Q: The target is an AAA domain-containing protein from Alteribacillus, possibly just one domain of it: MMPIICIEGLRAVGKTAVCLELQDRYGAYVVSRDYPESSGENWFEECDHQMRRWQSALKKTEKYALIVLDGDIFKPVINNIHDSFTLQSISNTFLHAFMDEQIGFPDRYYYLMAGESTIRKRTIKDFSQRKGEVERDHSYFSFQKNFYEGLGACELPARNERETARRIIKHLPAAPWNRYNRKQFQYIQNNIVKHMK

The starting binder is a nanobody: QVQLQESGGGLVQAGGSLRLSCAASGSVTSNSSMGWYRQAPGKQREFVAISYKDYIDYAGSVKGRFTISRDNAKNTVYLQMNSLEPEDTAVYYCNVGTPGVQYWGQGTQVTVSA

Predicted structure:
């Protein structure tokens, strides 16, 4: 069974460019973040989309040596962090999905780092194309980084996508896989609970 | 549709115990999650405990003192609350969930006096 990894980072940090390098130079299969799914205004559609992404990733391990998630399965938590009712609904939906193995954890998270001013410049350029995005707030910058740090993410610089992809390939996770780890899932739920207060 | 009926709230002195019950009627199955939330005056509703299949989890503030259990034959979830503290004073809500849909009880008041 082949590794599933996830590339994360703030918007405009260069996640997709690194994913494309992994695809084009190393033959990885990239599970894209969102296309052509219109931005659903419904949190349930966000969760359902992530369940489909996870199942696609699992299926692709039958054909590819490396599967790359361009963006996390659990991203709906971050996208809705300021809406306690929605977070509670996401918590319920993800509990059922996780226990039924409809979502799970990648074998490693890689978190791409860039300077805050670089992120702001890139975010402004993308603003009109991304409805409902909330990564522009200072509180979200800190929250997102800490969220993935708590999941054990490997931090990497994002300044050169070819070099970053090479470093990822050199340090891929090894079996055995633990994709349905309840302690990791409880970490997700605890973060939801913390922000519902 | 699902209807929830909570019972077991009341006034108790610090260090005491209470047992909450919530009977669910309607379209509840063994594939439904059942749990407890609470809301203190002036605060947001917060998670207390949940049970789904063999998954059980608790808020850190109640772990070791509270125990959730359920009787699937009666579609009833229980919350045994031991070593109660004044900070546990809240309205306690029963919750039943399926993917995408949740049901809430009317709440039962728990008051813990010093």
């Amino acid at each position: 069974m082949m590794p599933i990894i996830c590339i994360e980072g703030l918007r405009a940090v260069g996640k997709t460019a690194v994913c494309l390098e992994l695809q084009d130079r190393y033959g990885a299969y990239v599970v894209s973040r969102d296309y052509p799914e219109s931005s659903g205004e419904n949190w349930f559609e966000e969760c359902d989309h992530q369940m489909r992404r996870w199942q696609s990733a699992l299926k692709k391990t039958e054909k590819y040596a490396l599967i790359v998630l361009d963006g996390d399965i659990f991203k709906p938590v971050i996208n809705n962090i300021h809406d306690s009712f929605t977070l509670q609904s996401i918590s319920n939906t993800f509990l059922h999905a996780f226990m039924d193995e409809q979502i799970g954890f990648p074998d490693r998270y890689y978190y791409l780092m860039a300077g805050e001013s670089t992120i702001r410049k890139r975010t402004i350029k993308d603003f009109s194309q991304r409805k409902g995005e909330v990564e522009r707030d200072h509180s979200y910058f800190s929250f997102q980084k800490n969220f993935y740090e708590g999941l054990g993410a490997c931090e990497l610089p994002a300044r050169n996508e070819r070099e970053t992809a090479r470093r990822i390939i050199k340090h891929l996770p090894a079996a055995p896989w633990n994709r349905y780890n309840r302690k990791q899932f409880q970490y997700i739920q605890n973060n939801i609970v913390k922000h519902m207060k | 549709q699902v209807q929830l009926q909570e019972s077991g709230g009341g006034l108790v002195q610090a260090g005491g115990s209470l047992r909450l019950s919530c009977a669910a009627s309607g379209s509840v199955t063994s594939n439904s999650s059942m749990g407890w939330y609470r809301q203190a005056p002036g605060k947001q509703r917060e998670f207390v405990a949940i049970s789904y299949k063999d998954y059980i989890d608790y808020a850190g503030s109640v772990k070791g003192r509270f125990t959730i259990s359920r009787d699937n034959a009666k579609n009833t979830v229980y919350l045994q609350m031991n070593s109660l503290e004044p900070e546990d004073t809240a309205v306690y809500y029963c919750n039943v969930g399926t993917p995408g849909v949740q049901y809430w009880g009317q709440g039962t008041q728990v008051t813990v006096s010093a």

Where do they meet?

A: On a mostly helical surface of the target. The binder's CDR2 covers target L95, M99 and F185, its CDR3 runs along target N92, T93 and H96, and its framework reaches target Q88 and V193. Numbering is sequential along each chain and follows no antibody scheme. All structures and binding outcomes here are computed, with no experiment behind them.

Each design mutates the binder and is compared with the parent sequence, meaning the best so far.

Q: I can only afford designs predicted to improve binding. Does S33→E qualify?

A: It doesn't; predicted binding drops sharply. In CDR1, S33 only grazes target N92, L95 and H96. With glutamate, the binder has no reliable placement. A longer, charged side chain may be hard to bury there.

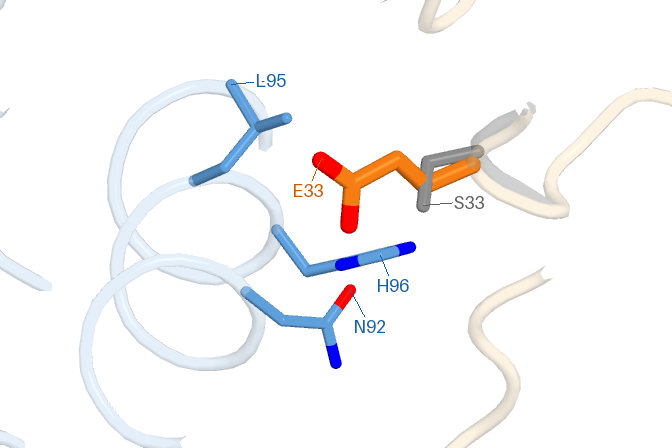
S33→E overlaid on the parent pose near target N92, L95 and H96, with the old side chain gray, the new one orange and target residues blue. The close-ups each come from a single predicted structure, whose polar contacts are dashed; a bond that most other predictions lack is treated as absent in the text.

Q: Does the binder attach better after G97→Q?

A: No, it is predicted to attach far less well. The backbone of G97, in CDR3, hydrogen-bonds to target H96, and the mutant finds no dependable pose. Having no side chain probably lets glycine bring the loop close.

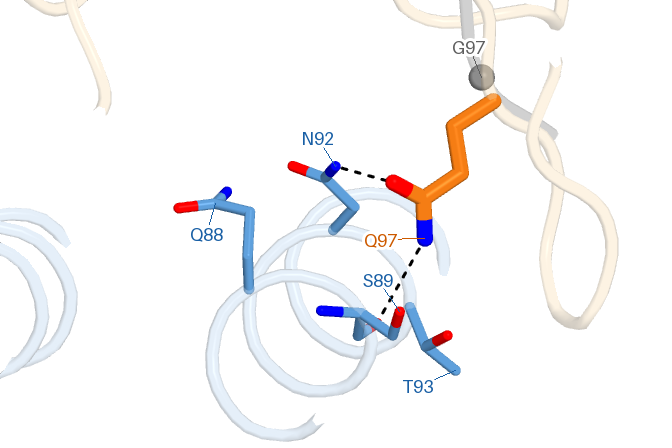
G97→Q with target Q88, S89, N92 and T93.

Q: What is the binding consequence of Y55→S?

A: Greatly reduced predicted binding. Y55, in CDR2, lies against target L95, M99, F185 and Q186. Serine leaves the docking uncertain, presumably because it cannot cover this largely hydrophobic patch as a ring does.

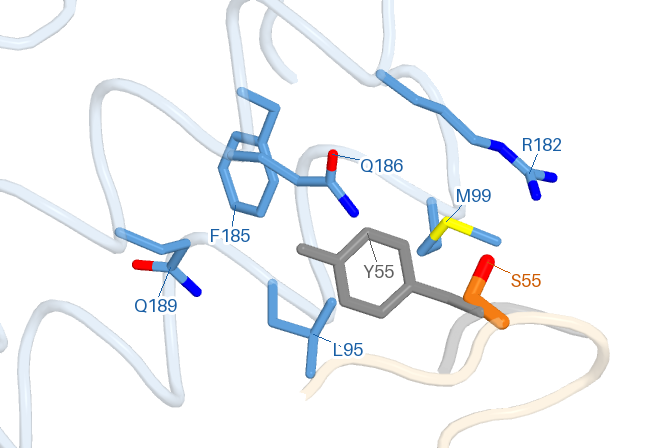
Y55→S overlaid on the parent pose, with target L95, M99, F185 and Q186.

Q: Should I prioritize I50→L?

A: No, predicted binding falls. Both side chains touch target L95 from this CDR2 position, and binder Y55 even gains contact with target R182. The contacts don't explain the decline.

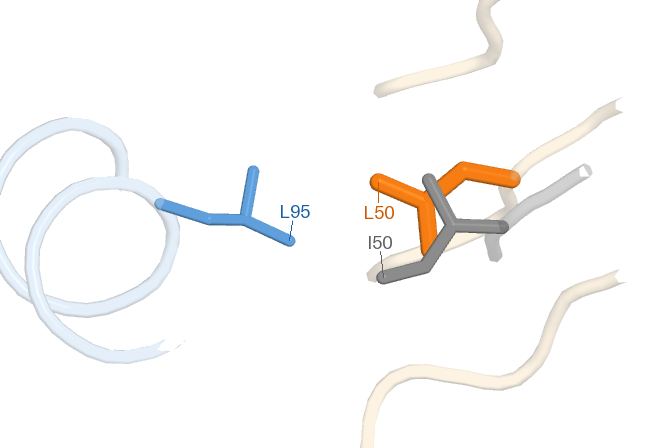
I50→L beside target L95.

Q: Which way does affinity move with P99→N?

A: Steeply downward, in the prediction. P99, in CDR3, rests against target H96. Asparagine replaces its nonpolar ring with a short polar amide, and no trustworthy complex emerges.

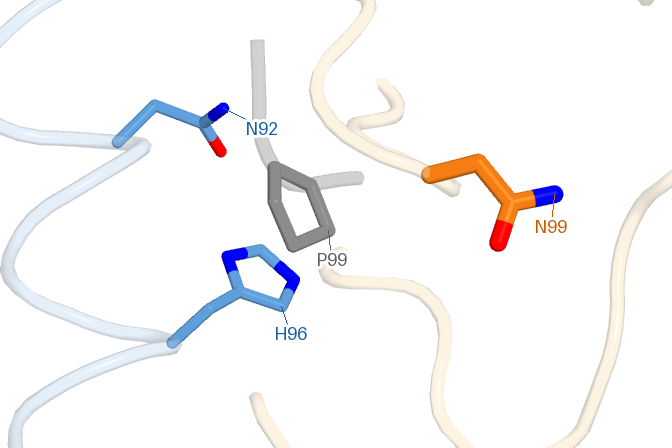
P99→N overlaid on the parent pose, with target N92 and H96.

Q: Does binding survive V101→E intact?

A: Yes, predicted binding is about the same. Valine and glutamate alike only brush target N92, so this CDR3 side chain seems peripheral enough to carry a charge. With nothing gained, the parent sequence stays.

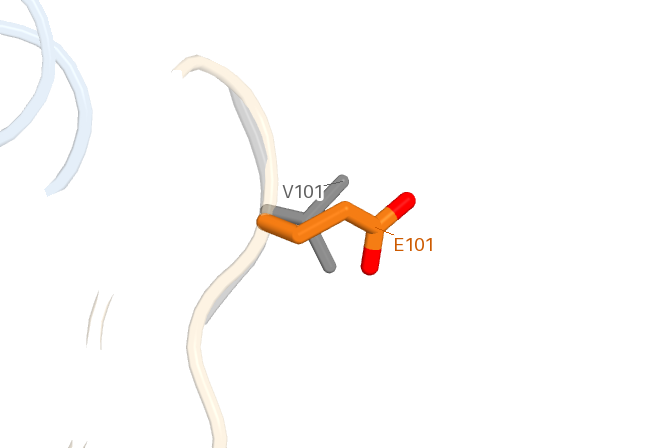
V101→E, with no target residue near enough to draw.

Q: Does G97→R earn a place in my budget?

A: It doesn't; predicted binding falls a long way. Glycine's backbone bond to target H96 gives way to an unresolved pose. Neutral glutamine and charged arginine fare alike, suggesting that this position lacks room or needs glycine's backbone flexibility.

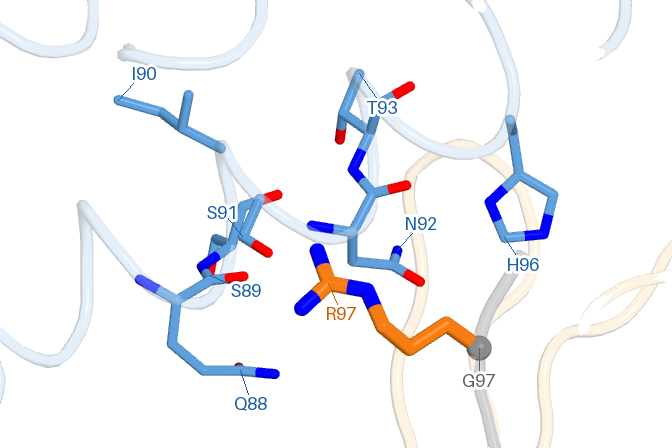
G97→R overlaid on the parent pose, with target Q88, N92, T93 and H96.

Q: Is attachment better after Y55→V?

A: No, it is predicted to be much weaker. Valine keeps target M99 but loses L95, F185 and Q186, and the binder shifts. Its Y52 leaves target L95, its F47 leaves target V193, and its D54 loses a salt bridge to target R182.

New contacts from binder S33, Y37 and Q44, to target H96, V193 and K194 respectively, do not compensate. Together with serine, this suggests that the position needs tyrosine's broad surface, and that hydrophobicity alone is insufficient.

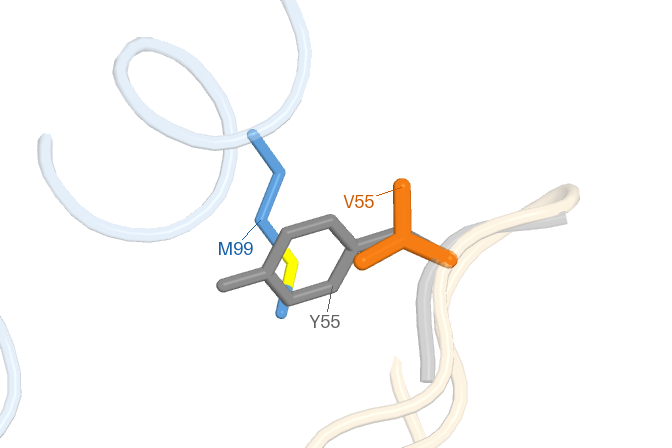
Y55→V near target M99, with the old binder overlaid on the new pose.

Q: How would you summarise the effect of I56→P?

A: A large reduction in predicted binding. I56, in CDR2, has only glancing contact with target Q186, yet proline leaves no well-defined pose. It restricts the backbone and removes an amide hydrogen, which may disturb neighbouring binder Y55 and D57.

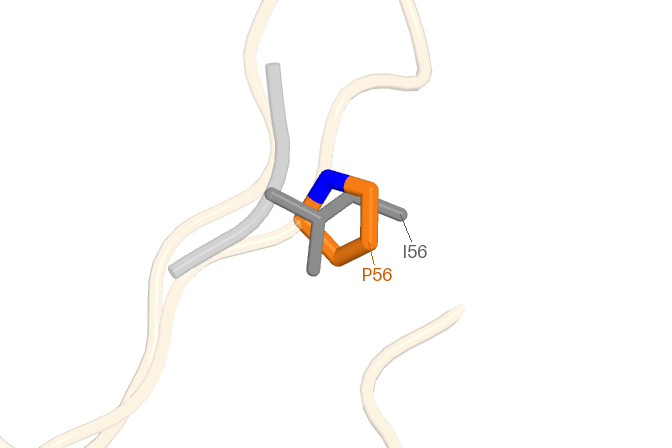
I56→P overlaid on the parent pose, with no target residue near enough to draw.

Q: Should N95→P be high on my list?

A: No, predicted binding falls heavily. Neither residue makes lasting contact with the target, so contacts don't account for it. Binder N95 lies at the base of CDR3 and might support the loop's shape.

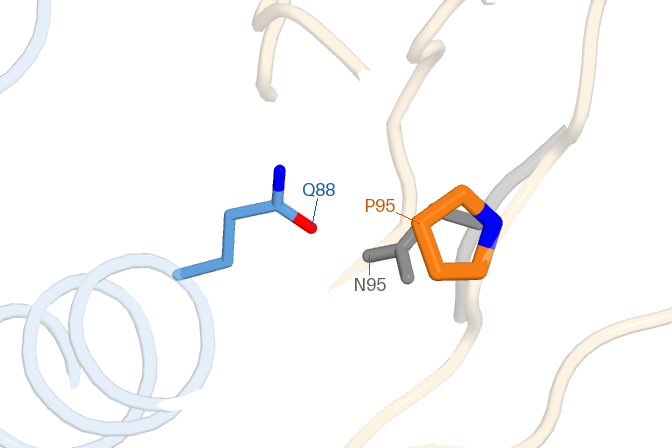
N95→P with target Q88.

Q: Where does N95→K take affinity?

A: Far downward, as modelled. Asparagine has no persistent target contact to lose, but with lysine the binder cannot be placed reliably. Such different replacements as proline and lysine both hurting fits a structural role within the binder, though that is an inference.

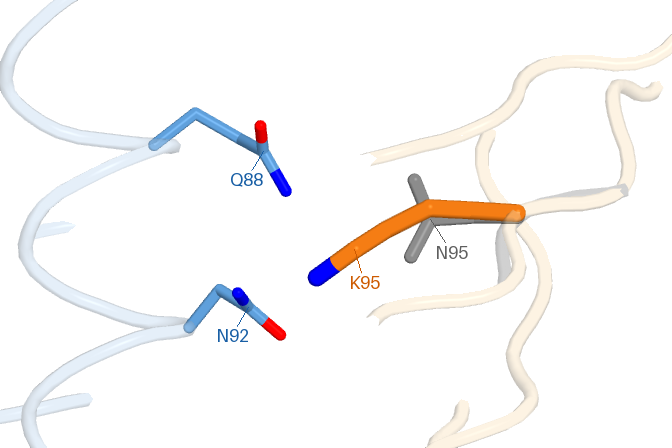
N95→K overlaid on the parent pose, with target Q88 and N92.

Q: Does binding come through P99→H intact?

A: No, it is predicted to weaken greatly. Proline's contact with target H96 is replaced by uncertain docking. Histidine also has a ring, but a flat, polar one, which is apparently a poor substitute.

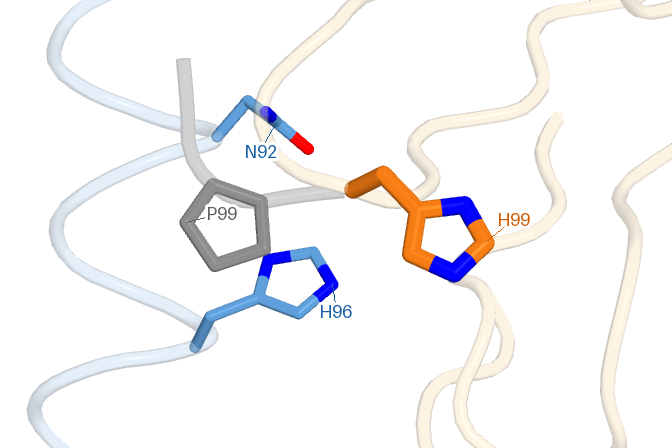
P99→H overlaid on the parent pose, with target N92 and H96.

Q: On the same tight budget, does P99→Q qualify?

A: It doesn't; predicted binding goes down sharply. Where proline sits against target H96, glutamine yields no settled arrangement. It reaches farther than asparagine, but still ends in a polar amide.

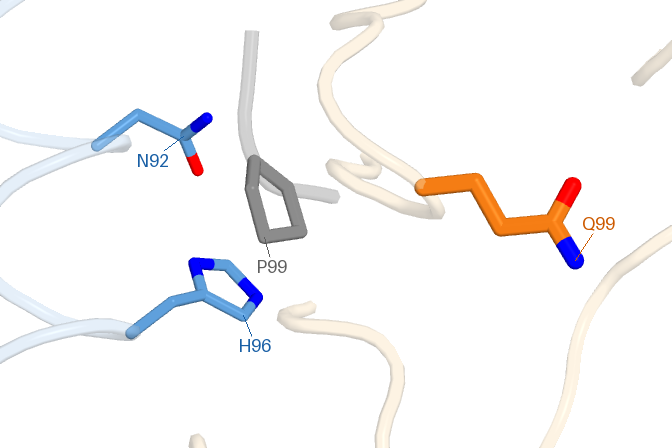
P99→Q overlaid on the parent pose, with target N92 and H96.

Q: Does the binder hold on better after P99→L?

A: Yes, it is predicted to attach better. Leucine keeps the contact with target H96 and extends to target M51, T93 and A97. A branched hydrocarbon suits the nonpolar methionine and alanine, whereas asparagine, histidine and glutamine would bury polar groups there. That suggests nonpolar character matters more than proline's rigidity. This design becomes the parent sequence.

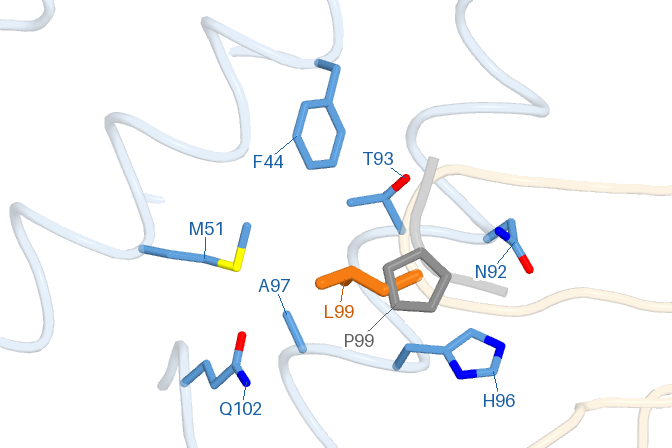
P99→L with target F44, M51, T93, H96 and A97.

Q: What is the consequence of T98→I on that parent sequence?

A: Much reduced predicted binding. T98, in CDR3, hydrogen-bonds through its backbone to target N92, and isoleucine gives no convincing pose. A backbone bond could in principle survive the swap, so the added bulk or missing hydroxyl may unsettle the loop.

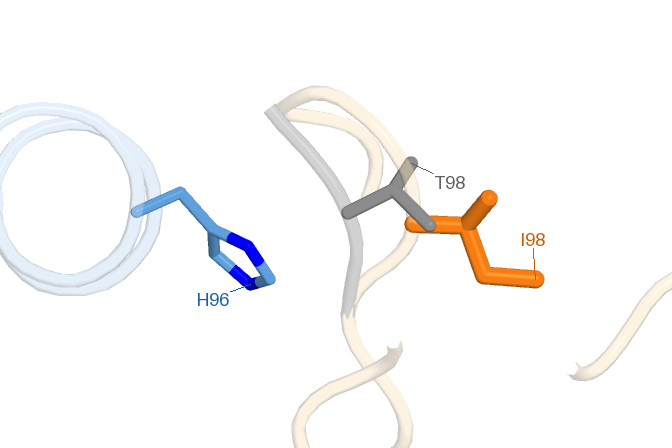
T98→I overlaid on the parent pose, with target H96.

Q: Should I give K53→Y priority?

A: No, predicted binding drops a great deal. K53, in CDR2, forms a salt bridge with target D100, while the tyrosine design has no secure docking. Either the lost positive charge or the bulky ring could be responsible.

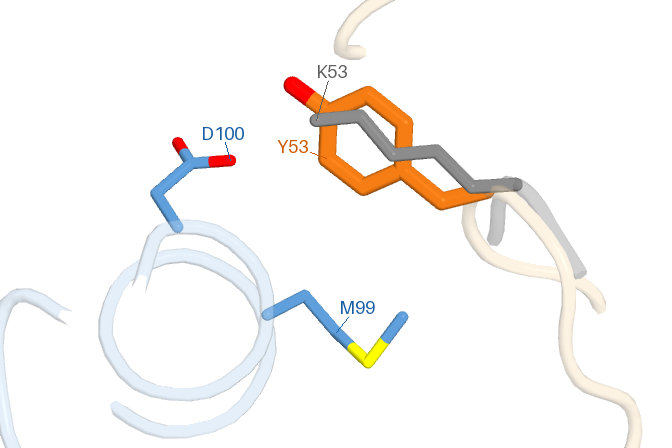
K53→Y overlaid on the parent pose, with target M99 and D100.

Q: In which direction does G100→R move affinity?

A: Upward, in the prediction. The backbone of G100, in CDR3, hydrogen-bonds to target T93. Arginine gives up that bond and lies against target F44, while binder L99 gains both a backbone bond to T93 and its own contact with F44. Arginine's long chain and flat, charged end can suit an aromatic ring, though the gain may also come from L99 seating better. The mutation is carried forward.

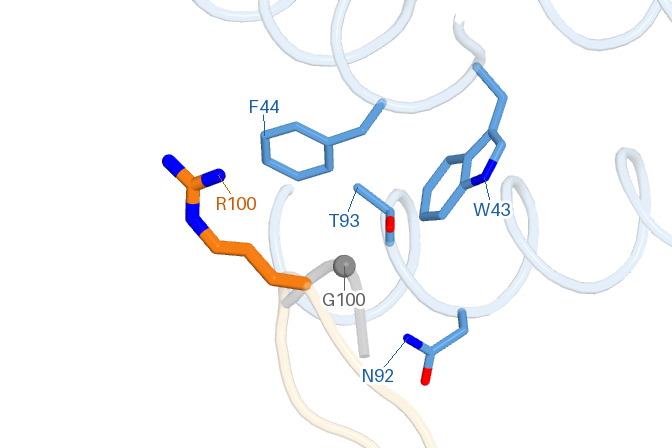
G100→R with target W43, F44, N92 and T93.

Q: Which design is best overall?

A: P99→L + G100→R, predicted to bind far better than the start, with a confidently modelled interface. Arginine is assessed only with leucine already present, so its effect alone is unknown.

The sequence is: QVQLQESGGGLVQAGGSLRLSCAASGSVTSNSSMGWYRQAPGKQREFVAISYKDYIDYAGSVKGRFTISRDNAKNTVYLQMNSLEPEDTAVYYCNVGTLRVQYWGQGTQVTVSA

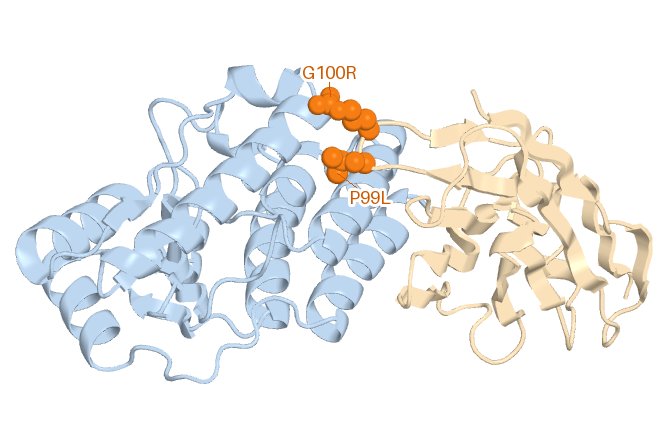
The whole final complex, with the target pale blue, the binder pale orange and the mutated L99 and R100 side chains as orange spheres.

Q: What does this target want from a binder?

A: The predictions favor a nonpolar leucine at binder position 99, against target F44, M51, T93, H96 and A97, with arginine at 100 also covering F44. They favor keeping binder G97 and T98, whose backbones bond to target H96 and N92, and a small serine at 33, which hydrogen-bonds to target H96 in the final design.

In CDR2, they favor a broad aromatic at 55 over target L95, M99 and F185, and isoleucine over leucine at 50. Lysine is preferred to tyrosine at 53, although its salt bridge is not among the final contacts. Other binder residues contribute without having been varied: Y52 on the same hydrophobic patch, D54 pairing with target R182, F47 on target V193, and Y37, Q102 and W104 around target Q88.

The predictions argue against polar side chains at binder position 99, long ones at 97, small ones at 55, glutamate at 33 and isoleucine at 98. They also disfavor proline at 56 and proline or lysine at 95, positions that seem to matter despite having little or no contact with the target.